Point mutations in an antibody Fv modelled against a turbot DUF4939 protein

The target was a DUF4939 domain-containing protein from Scophthalmus maximus, possibly a single domain of it, with the sequence: TTGMSVMMFLLGQHDQLIRKLLENNHQLVNQVTQLSTQVANLPALSSPPLPPFAGELNKCRGFLLQCGLVFQQKPQSFSTESAKVHYVLGLLRGRALVWAEAVCTDQHLQALSFEGLSTKLRTVLAIRTMPEMLPGGC

The starting binder was an antibody Fv with these heavy and light variable domains: VH: QVQLVESGPGRVKPSQTLSLTCTVSGDSISNVFSSWNWIRQPAGKELEWIGRIYSSGRTEYNPSLKSRVTISVDRSKNEFSLTLNSVTAADTAVYFCGRRDILIGLDYWGQGTLVTVSS VL: AIQMTQSPSTLSASVGDRVTITCRASQDIVYLLAWYQQKPGKAPKLLIYDATNLESGVPTRFSGSGSGTEFTLTISSLQPDDFASYYCQQQLEDLTFGRGTKVEIK

Modelled complex:
């Protein structure tokens, strides 16, 4: 009888512990769900902005790679080709910007893709590096 | 490890619609550095670019085929597809899918699938 | 559309030969040209991109040269595995391919 009474007491203690663990788990799941919702609603913290690109041919592939990594990290911000193109254009300076201003209209921007802009940019910069076209030429 | 596999029927009747699917593994169809391309080759003839789709869903088509071609993407299955309407015997070819990297070119191709247009 | 003219259409060569294939574009494509190898019943395989850059895993006996409108693929010492068809492709617009050069055993 004494051994049976201790056993029934211990089973009662395990049941209370299990109930407490289940209640805590439920509360933790609710808190994680609420925190996950709050984190999802925070404005995205910005990465360091990419440096401007001035039109150096030997840096063009690296610049385009960095742009693509930004697009891959923020797919909701860059869900269209137009969004990608505008981002790249906004980073252009120097002779790259001069070229973009001469050839890009609103209709051209609607028709361009990241691939197409990358192709045109690499092409234009390569021509400007010919021996008779010194850096900084406008 | 990037692999592309074409699938679809090998025979299509004239005036019907050819439909093919390319399953991509080892890369994501949402890769922003890539476009997803369809290319065909009639027996003993030239390679012909049909068109491409970007991760954004935007498409570009060969002007000679544009009126009959649709390319689409299924991101949940990591696939992209070709639909070619109103086929004739001239559409008989081996059809390839290919990944074009923005800085390289068509660096990965499927093995190809023969599609024969005949009654 | 940019037309690609490839020559020769067929080339007979022996193992160990130096092989040269040329590709001419109908307009200036700067350096946006790729070379592919295709064996019967197989998909094309990228060899060279941007006219001169060797793709990863491609043997160094392959080399590319040229710019503007005229481009060359060279195989410095032909190997048995190199008997195949070779295609150039411009990548400036619409991805136009050359008609190919078949390299056959002499």
């Amino acid at each position: 009888t004494t051994g049976m009474s201790v056993m029934m007491f211990l089973l009662g203690q395990h049941d209370q512990l299990i109930r407490k663990l289940l209640e805590n788990n439920h509360q933790l799941v609710n808190q994680v769900t609420q925190l996950s919702t709050q984190v999802a609603n925070l404005p995205a913290l910005s990465s360091p902005p990419l440096p401007p690109f001035a039109g150096e041919l030997n840096k063009c592939r690296g610049f385009l790679l960095q742009c693509g990594l930004v697009f891959q990290q923020k797919p909701q911000s860059f869900s269209t080709e137009s969004a990608k193109v505008h981002y790249v254009l906004g980073l252009l300076r120097g002779r790259a910007l001069v070229w973009a201003e001469a050839v890009c209209t609103d209709q051209h921007l609607q028709a361009l893709s990241f691939e197409g802009l990358s192709t045109k940019l690499r092409t234009v910069l390569a021509i400007r590096t010919m021996p008779e076209m010194l850096p900084g030429g406008c | 490890q990037v692999q592309l596999v074409e699938s679809g029927p090998g025979r299509v009747k004239p005036s019907q619609t050819l439909s093919l699917t390319c399953t991509v593994s080892g890369d994501s169809i949402s890769n922003v550095f890539s476009s997803w391309n369809w290319i065909r080759q009639p027996a003993g003839k030239e390679l012909e670019w049909i068109g491409r789709i970007y991760s954004s869903g935007r498409t570009e088509y060969n002007p000679s085929l544009k009126s009959r071609v649709t390319i689409s993407v299924d991101r949940s299955k990591n696939e992209f597809s070709l639909t070619l309407n109103s086929v004739t015997a001239a559409d008989t070819a081996v059809y390839f899918c290919g990944r074009r990297d923005i800085l390289i070119g068509l660096d990965y191709w499927g093995q190809g699938t023969l599609v024969t247009v005949s009654s | 559309a940019i037309q690609m003219t490839q020559s020769p259409s067929t080339l007979s060569a022996s193992v160990g030969d130096r092989v040269t294939i040329t590709c001419r574009a109908s307009q200036d494509i700067v350096y946006l040209l790729a070379w592919y190898q295709q064996k019967p019943g197989k998909a094309p395989k990228l060899l060279i991109y941007d006219a001169t850059n060797l793709e990863s895993g491609v043997p160094t006996r392959f080399s590319g040269s040229g710019s503007g409108t005229e481009f060359t693929l060279t195989i410095s010492s032909l190997q048995p595995d190199d008997f195949a068809s070779y295609y150039c492709q411009q990548q400036l617009e619409d991805l136009t391919f050359g008609r190919g050069t078949k390299v056959e055993i002499k």

Residues are numbered sequentially along each chain, not by an antibody numbering scheme. All structures and effects on binding were computed by a predictive model, and none was measured.

The site was mostly helical. In the starting design, heavy Val32 and Phe33 covered a largely nonpolar patch formed by target Leu65, Gly68, Leu69, Phe71 and Gln72. Heavy CDR-H2 lay against target Thr80, Glu81 and the loop from Ala111 to Ser113, while heavy Arg52 and Arg100 formed salt bridges with target Glu115. Light Asp50 paired with target Arg61 and Arg122, and light CDR-L1 rested on target Thr123, Ala126 and Ile127. Each variant was made from, and compared with, the best design so far, called the incumbent.

Variant 1. Heavy Arg58 was mutated to Leu. This CDR-H2 arginine had packed against target Glu81 and hydrogen-bonded to the backbone of target Ala111 and Leu112. The variant scored far below the starting design, and the model could not place it reliably on the target. A leucine side chain cannot donate hydrogen bonds, and the starting interface may have depended on these.

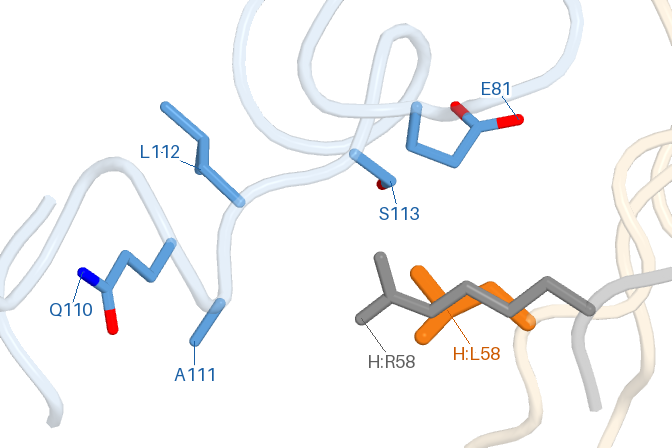
Heavy Arg58 to Leu near target Glu81 and Gln110 to Ser113, with the old side chain in gray, the new one in orange and target residues in blue. Only one of the repeated predictions is pictured each time, with dashes for its possible hydrogen bonds; a bond that most other predictions lack is treated as absent in the text.

Variant 2. The same heavy Arg58, with its bonds to the target loop, was changed to Ile. This mutation was predicted to impair binding severely and gave no dependable pose. Two differently branched aliphatic residues had fared alike, suggesting that in this background the loss of arginine mattered more than the shape of its replacement. The starting design remained the incumbent.

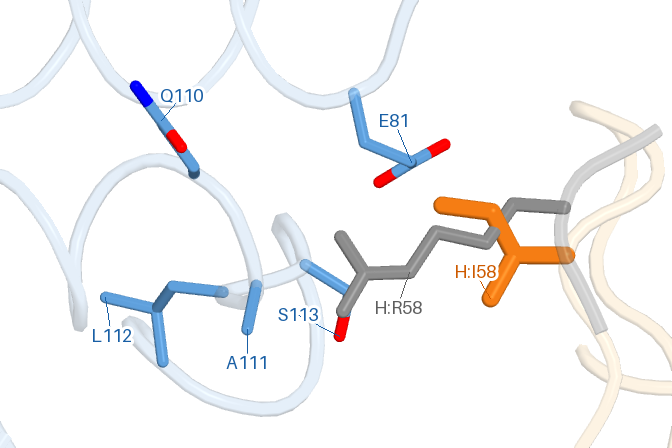
Heavy Arg58 to Ile beside target Glu81, Ala111, Leu112 and Ser113.

Variant 3. In CDR-H3, heavy Arg100 was mutated to Lys. The arginine had both leaned against target Glu115 and formed a salt bridge with it. The variant scored above the incumbent and replaced it. Lysine kept the salt bridge without the packing. Elsewhere, heavy Ser35 lost its hydrogen bond to Glu115, and heavy Asn31 gained one to target His26. The slimmer cation may have fitted more easily beside a glutamate already paired with heavy Arg52, although the contacts did not establish this.

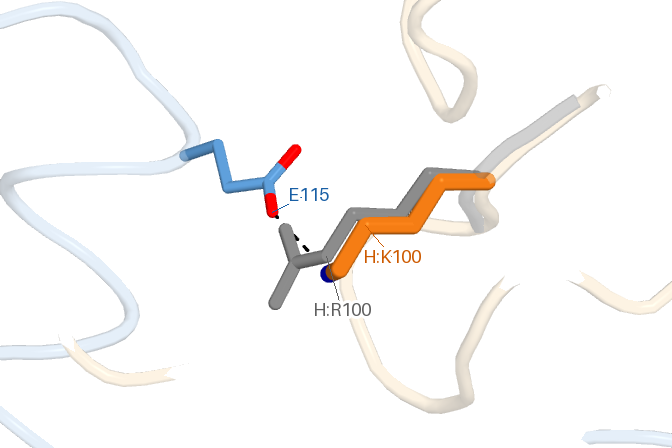
Heavy Arg100 to Lys at target Glu115, with the old binder superposed on the new pose.

Variant 4. Light Asn53, in CDR-L2, was changed to Ser. It had only grazed target Met8, Gly12 and Asp15. Predicted binding was essentially unchanged, and the mutation was not kept. The shorter serine still brushed Gly12, and such marginal contacts probably contributed little with either residue.

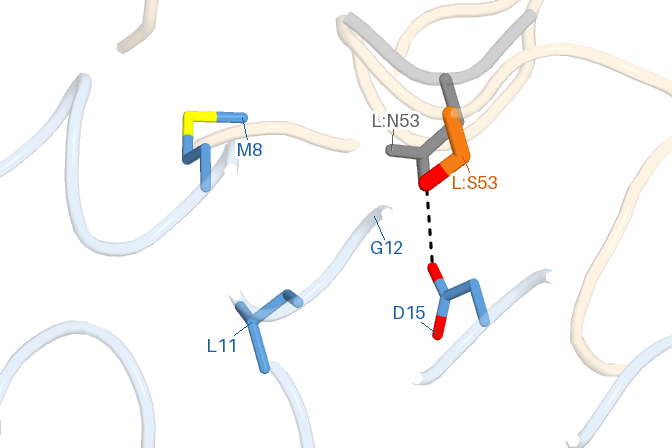
Light Asn53 to Ser near target Met8, Leu11, Gly12 and Asp15.

Variant 5. Heavy Leu103 to Gly was combined with light Ser56 to Tyr. The CDR-H3 leucine had lain against target Arg61 and Arg122, whereas the CDR-L2 serine had no persistent contact. The pair scored far below the incumbent, with no well-defined complex, and was discarded. Glycine would remove the packing against the arginines and loosen the loop, making it the likelier cause, but neither mutation was tested alone.

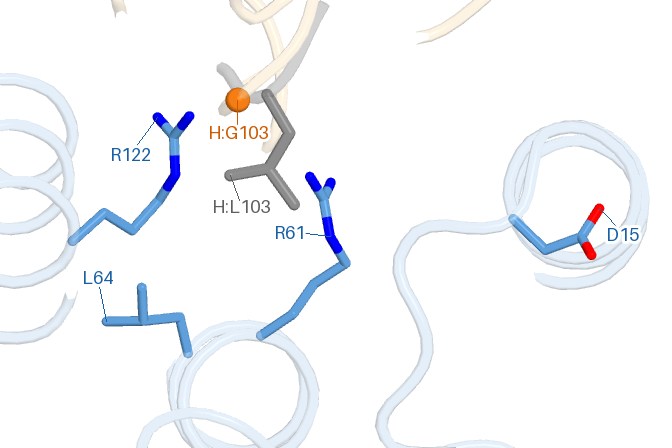
Heavy Leu103 to Gly among target Asp15, Arg61, Leu64 and Arg122.

Variant 6. Heavy Ile102, a CDR-H3 residue in contact with target Phe114, Glu115 and Ser118, was mutated to Phe. The mutation was predicted to improve binding greatly, and the variant became the incumbent, carrying heavy Lys100 with it. The ring kept all three neighbours and also reached target Leu64 and Leu65. The pose shifted, and heavy Asn31 lost its bond to target His26, while heavy Ile104 lost contact with target Arg19. The larger aromatic side chain probably filled a hydrophobic recess between helices that isoleucine had occupied only partly.

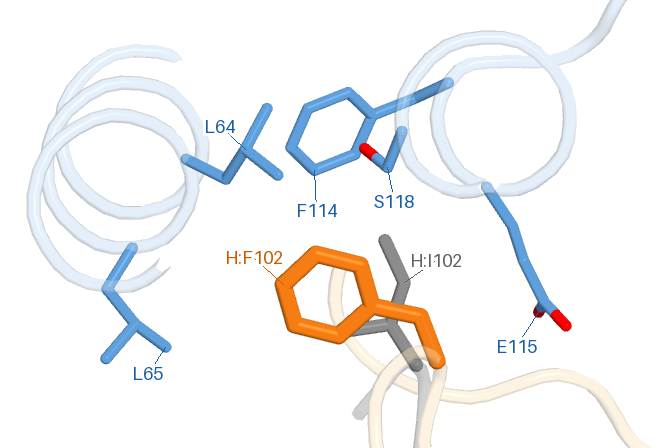
Heavy Ile102 to Phe among target Leu64, Leu65, Phe114, Glu115 and Ser118.

Variant 7. Light Thr52, which lay in CDR-L2 without lasting target contact, was changed to Ser. The variant scored level with the incumbent and was set aside. Serine also stayed clear of the target, so the lost methyl group presumably had no interfacial role.

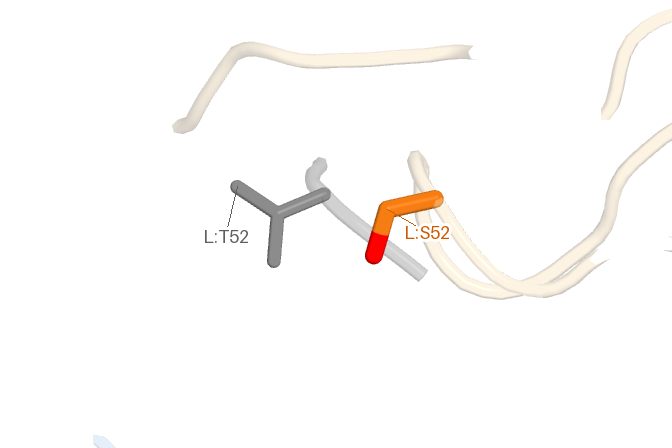
Light Thr52 to Ser, with no target residue close enough to be drawn.

Variant 8. Light Asp28 to Gly, in CDR-L1, was paired with light Thr52 to Ser. Neither original residue had engaged the target consistently. No appreciable change in binding was predicted, and the incumbent stood. Light Gly28 skimmed target Pro135, light Ser52 remained free, and light Tyr31 and Ser67 picked up contacts with target Met133. These additions near the target's C-terminus apparently counted for little.

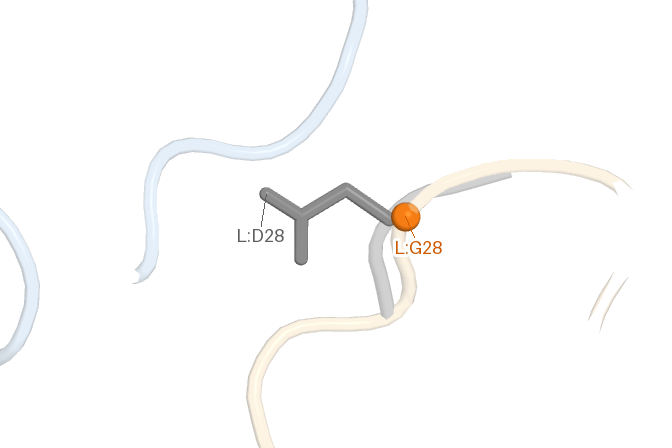
Light Asp28 to Gly, with the old binder superposed on the new pose and no target residue near enough to show.

Variant 9. Heavy Ser55 was mutated to Gly and light Tyr31 to Phe. The CDR-H2 serine had by now only a glancing contact with target Lys84. The CDR-L1 tyrosine had hydrogen-bonded to the backbone of target Arg122 and rested on target Ala126. Together the mutations scored above the incumbent, and both were carried forward. Light Phe31 packed along target Arg122, Thr123 and Ala126, while heavy Gly55 made no regular contact. Heavy Ser30 and Val32 lost their backbone hydrogen bonds to target Gln72. Without its hydroxyl, the ring may have settled better on the helix, and glycine may have eased the CDR-H2 turn, but the two contributions were not separated.

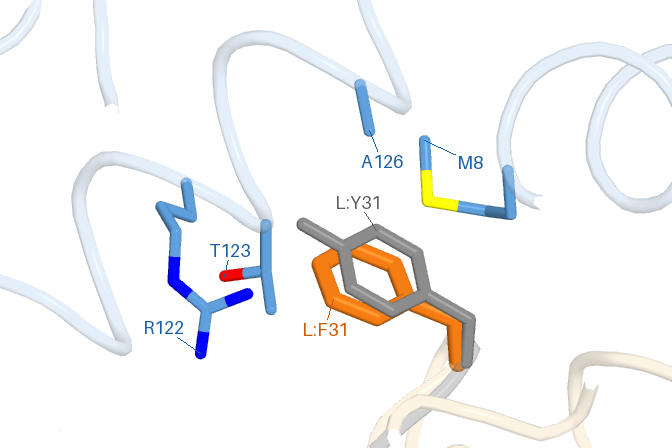
Light Tyr31 to Phe near target Met8, Arg122, Thr123 and Ala126, with the old binder superposed on the new pose.

Variant 10. Light Asp28, still out of steady reach of the target, was changed to Gly on its own. The result was on a par with the incumbent, which was retained. Glycine made no stable contact either, consistent with a position outside the interface.

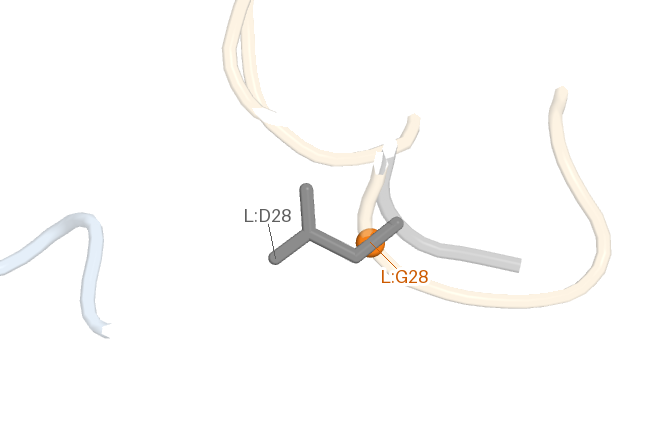
Light Asp28 to Gly, with no target residue within drawing range.

Variant 11. Heavy Arg58 to Leu was combined with light Thr52 to Ser. In this incumbent, the arginine lay against target Glu81 and bonded to the backbone of target Ala111 only, and the threonine had no regular partner. The variant scored about the same as the incumbent and was not adopted. Heavy Leu58 packed against target Glu81 and Ser113, and light Ser52 just reached target Phe9. The contrast with variant 1 suggested that the mutations accepted since then had made the interface less reliant on the arginine.

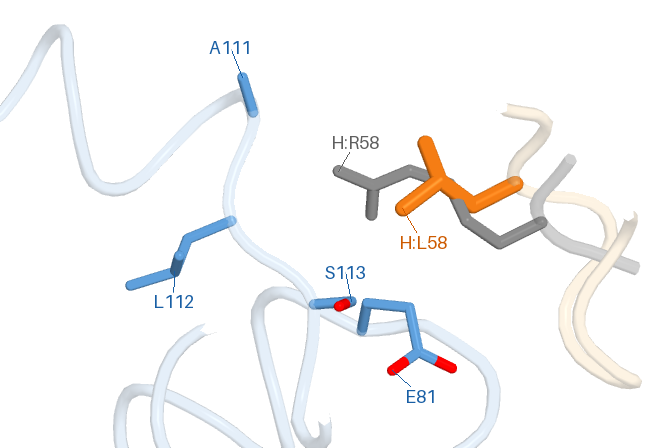
Heavy Arg58 to Leu beside target Glu81, Ala111, Leu112 and Ser113.

Variant 12. Heavy Ser28, in CDR-H1, and light Leu54, in CDR-L2, were both mutated to Ile. Neither had been in sustained contact with the target. The pair was predicted neither to improve nor to impair binding and was dropped. Heavy Ile28 met target Val29 and Asn30, while light Ile54 stayed away from the target. The added contact at the rim may have been too exposed to help.

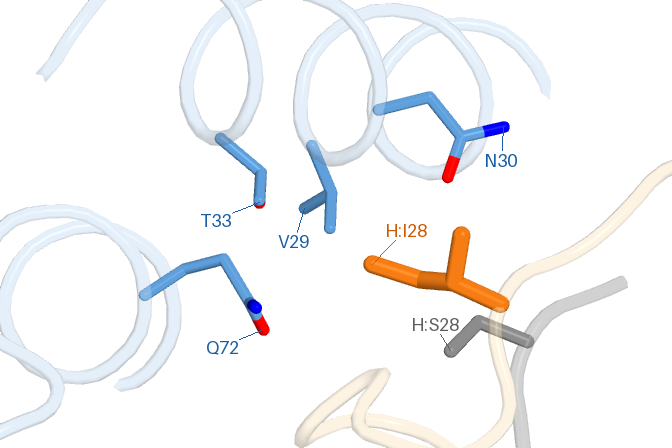
Heavy Ser28 to Ile near target Val29, Asn30, Thr33 and Gln72.

Variant 13. Heavy Asn31, a CDR-H1 residue lightly touching target Gln72, was changed to Asp. The variant scored much like the incumbent and did not displace it. Aspartate formed a hydrogen bond to Gln72, but an exposed bond of this kind competes with water and may have offered little net gain.

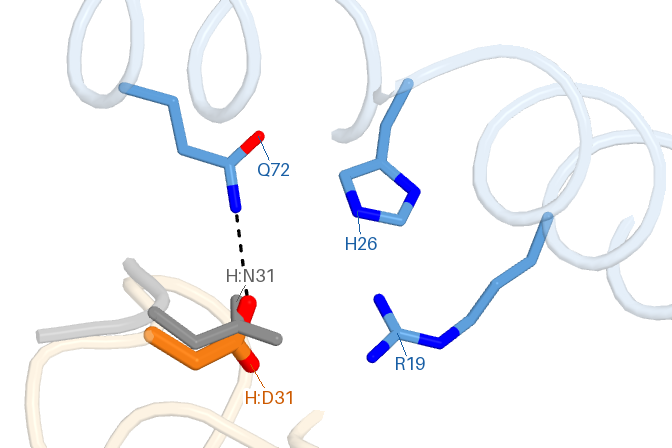
Heavy Asn31 to Asp near target Arg19, His26 and Gln72.

Variant 14. Light Tyr49 and light Asp50 were both mutated to Gln. The framework tyrosine had no consistent target contact, and the CDR-L2 aspartate had formed salt bridges with target Arg61 and Arg122. A large impairment of binding was predicted, the placement of the Fv became uncertain, and the pair was rejected. Neutral glutamine could not balance the two arginines, which was the most plausible explanation, although the tyrosine might also have supported the neighbouring loops.

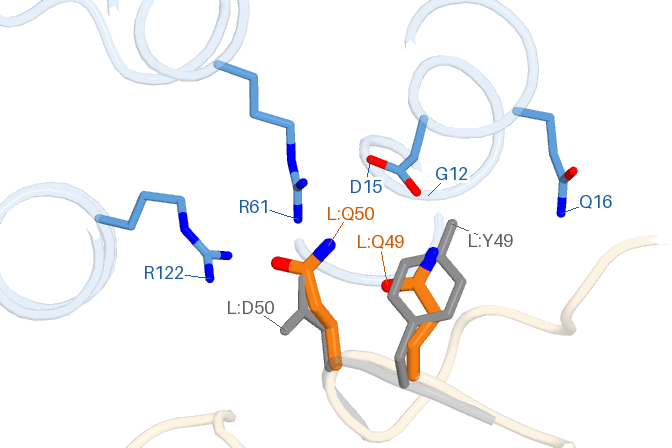
Light Asp50 to Gln and Tyr49 to Gln near target Gly12, Asp15, Gln16, Arg61 and Arg122, with the variant superposed on the earlier design's pose.

Variant 15. Heavy Arg58 to Leu was tested alone in the current incumbent, where the arginine contacted target Glu81 and the backbone of target Ala111. The score was comparable, and arginine was retained. Leucine again lay against target Glu81 and Ser113. The tolerance seen in variant 11 therefore did not require light Ser52, and probably reflected firmer anchoring elsewhere than in the starting design.

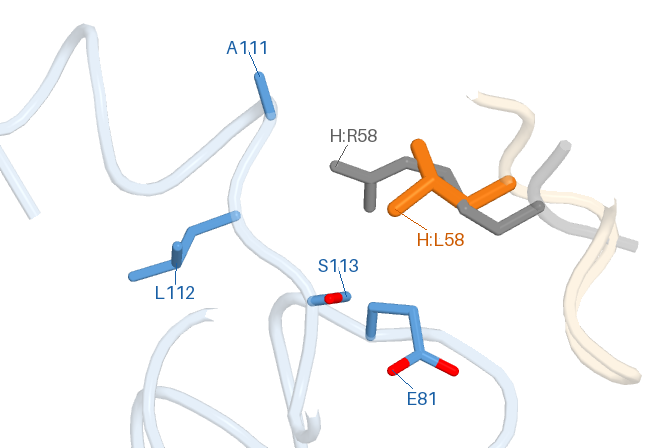
Heavy Arg58 to Leu, shown with target Glu81 and Ala111 to Ser113.

Variant 16. Heavy Ser56 to Tyr was combined with heavy Leu103 to Asp. The CDR-H2 serine had sat against target Glu81 and hydrogen-bonded to it, and the leucine had contacted target Arg61, Leu65 and Arg122. The variant scored far below the incumbent, yielded no trustworthy pose and was not kept. Tyrosine may have been too bulky beside Glu81. Aspartate, despite the nearby arginines, would have put a charge against target Leu65 and near light Asp50. Either mutation could have been responsible.

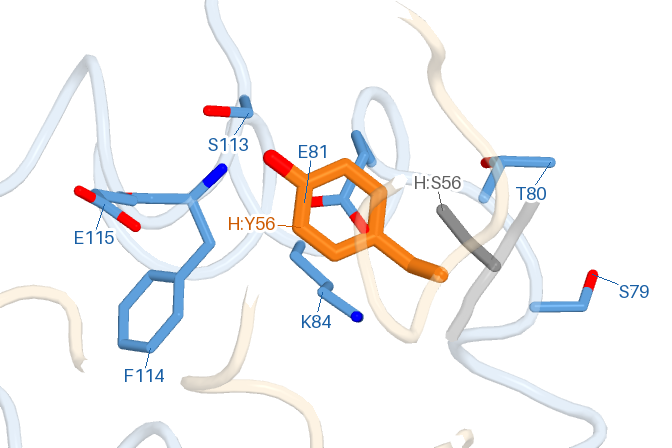
Heavy Ser56 to Tyr near target Ser79 to Glu81, Lys84 and Ser113 to Glu115, with the variant superposed on the earlier design's pose.

Variant 17. Light Thr52, which still had no steady partner on the target, was changed to Ser alone. Predicted binding stayed about the same, and the incumbent was unchanged. Serine gained no lasting contact. Heavy Tyr54 no longer packed against target Glu115, nor light Val30 against target Ile127, but these differences had no evident effect.

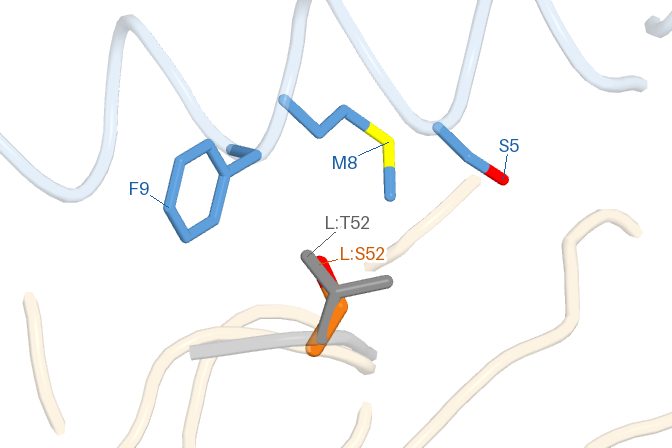
Light Thr52 to Ser near target Ser5, Met8 and Phe9.

The best design was variant 9, which carried heavy Ser55 to Gly, Arg100 to Lys and Ile102 to Phe, together with light Tyr31 to Phe. It scored far above the starting design, and its interface was predicted with confidence. Its sequence was: VH: QVQLVESGPGRVKPSQTLSLTCTVSGDSISNVFSSWNWIRQPAGKELEWIGRIYGSGRTEYNPSLKSRVTISVDRSKNEFSLTLNSVTAADTAVYFCGRKDFLIGLDYWGQGTLVTVSS VL: AIQMTQSPSTLSASVGDRVTITCRASQDIVFLLAWYQQKPGKAPKLLIYDATNLESGVPTRFSGSGSGTEFTLTISSLQPDDFASYYCQQQLEDLTFGRGTKVEIK

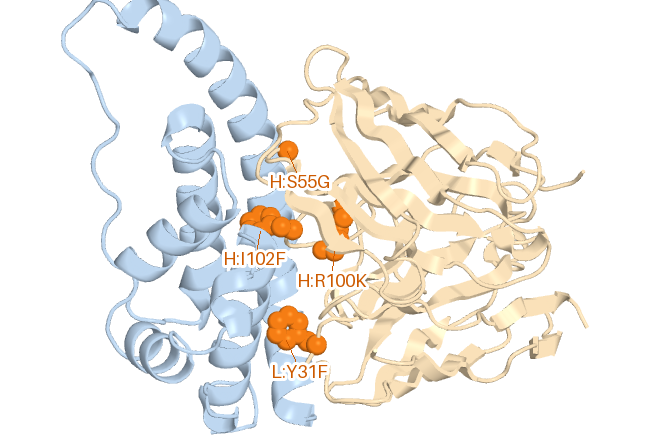
The whole final complex, with the target in pale blue, the binder in pale orange and side chains that differ from the start as orange spheres.

The predictions favored a hydrophobic centre flanked by matched charges. The clearest gain came from an aromatic ring at heavy 102, spanning target Leu64, Leu65, Phe114, Glu115 and Ser118. Beside it, heavy Leu103 covered target Arg61, Leu65 and Arg122, and heavy Val32 and Phe33, which were never varied, covered the stretch from target Leu65 to Gln72. Target Glu115 was met by two cations, heavy Arg52 and Lys100, with lysine preferred to arginine at position 100. Target Arg61 and Arg122 were met by the carboxylate of light Asp50. Nonpolar light Val30, Phe31 and Leu32 lined the target helix from Thr119 to Ile127, though Phe31 was assessed only together with heavy Gly55. Around target Glu81 and Ser113, heavy Tyr54 and the small Ser56 supplied hydrogen bonds.

The predictions argued against glycine or aspartate at heavy 103, bulk at heavy 56 and loss of the charge at light 50, although each was seen only in a double mutant. Arginine was the safer choice at heavy 58, since leucine was tolerated only in the improved background. Mutations at the periphery, at light 28, 52, 53 and 54 and heavy 28 and 31, brought no predicted benefit even when they added contacts.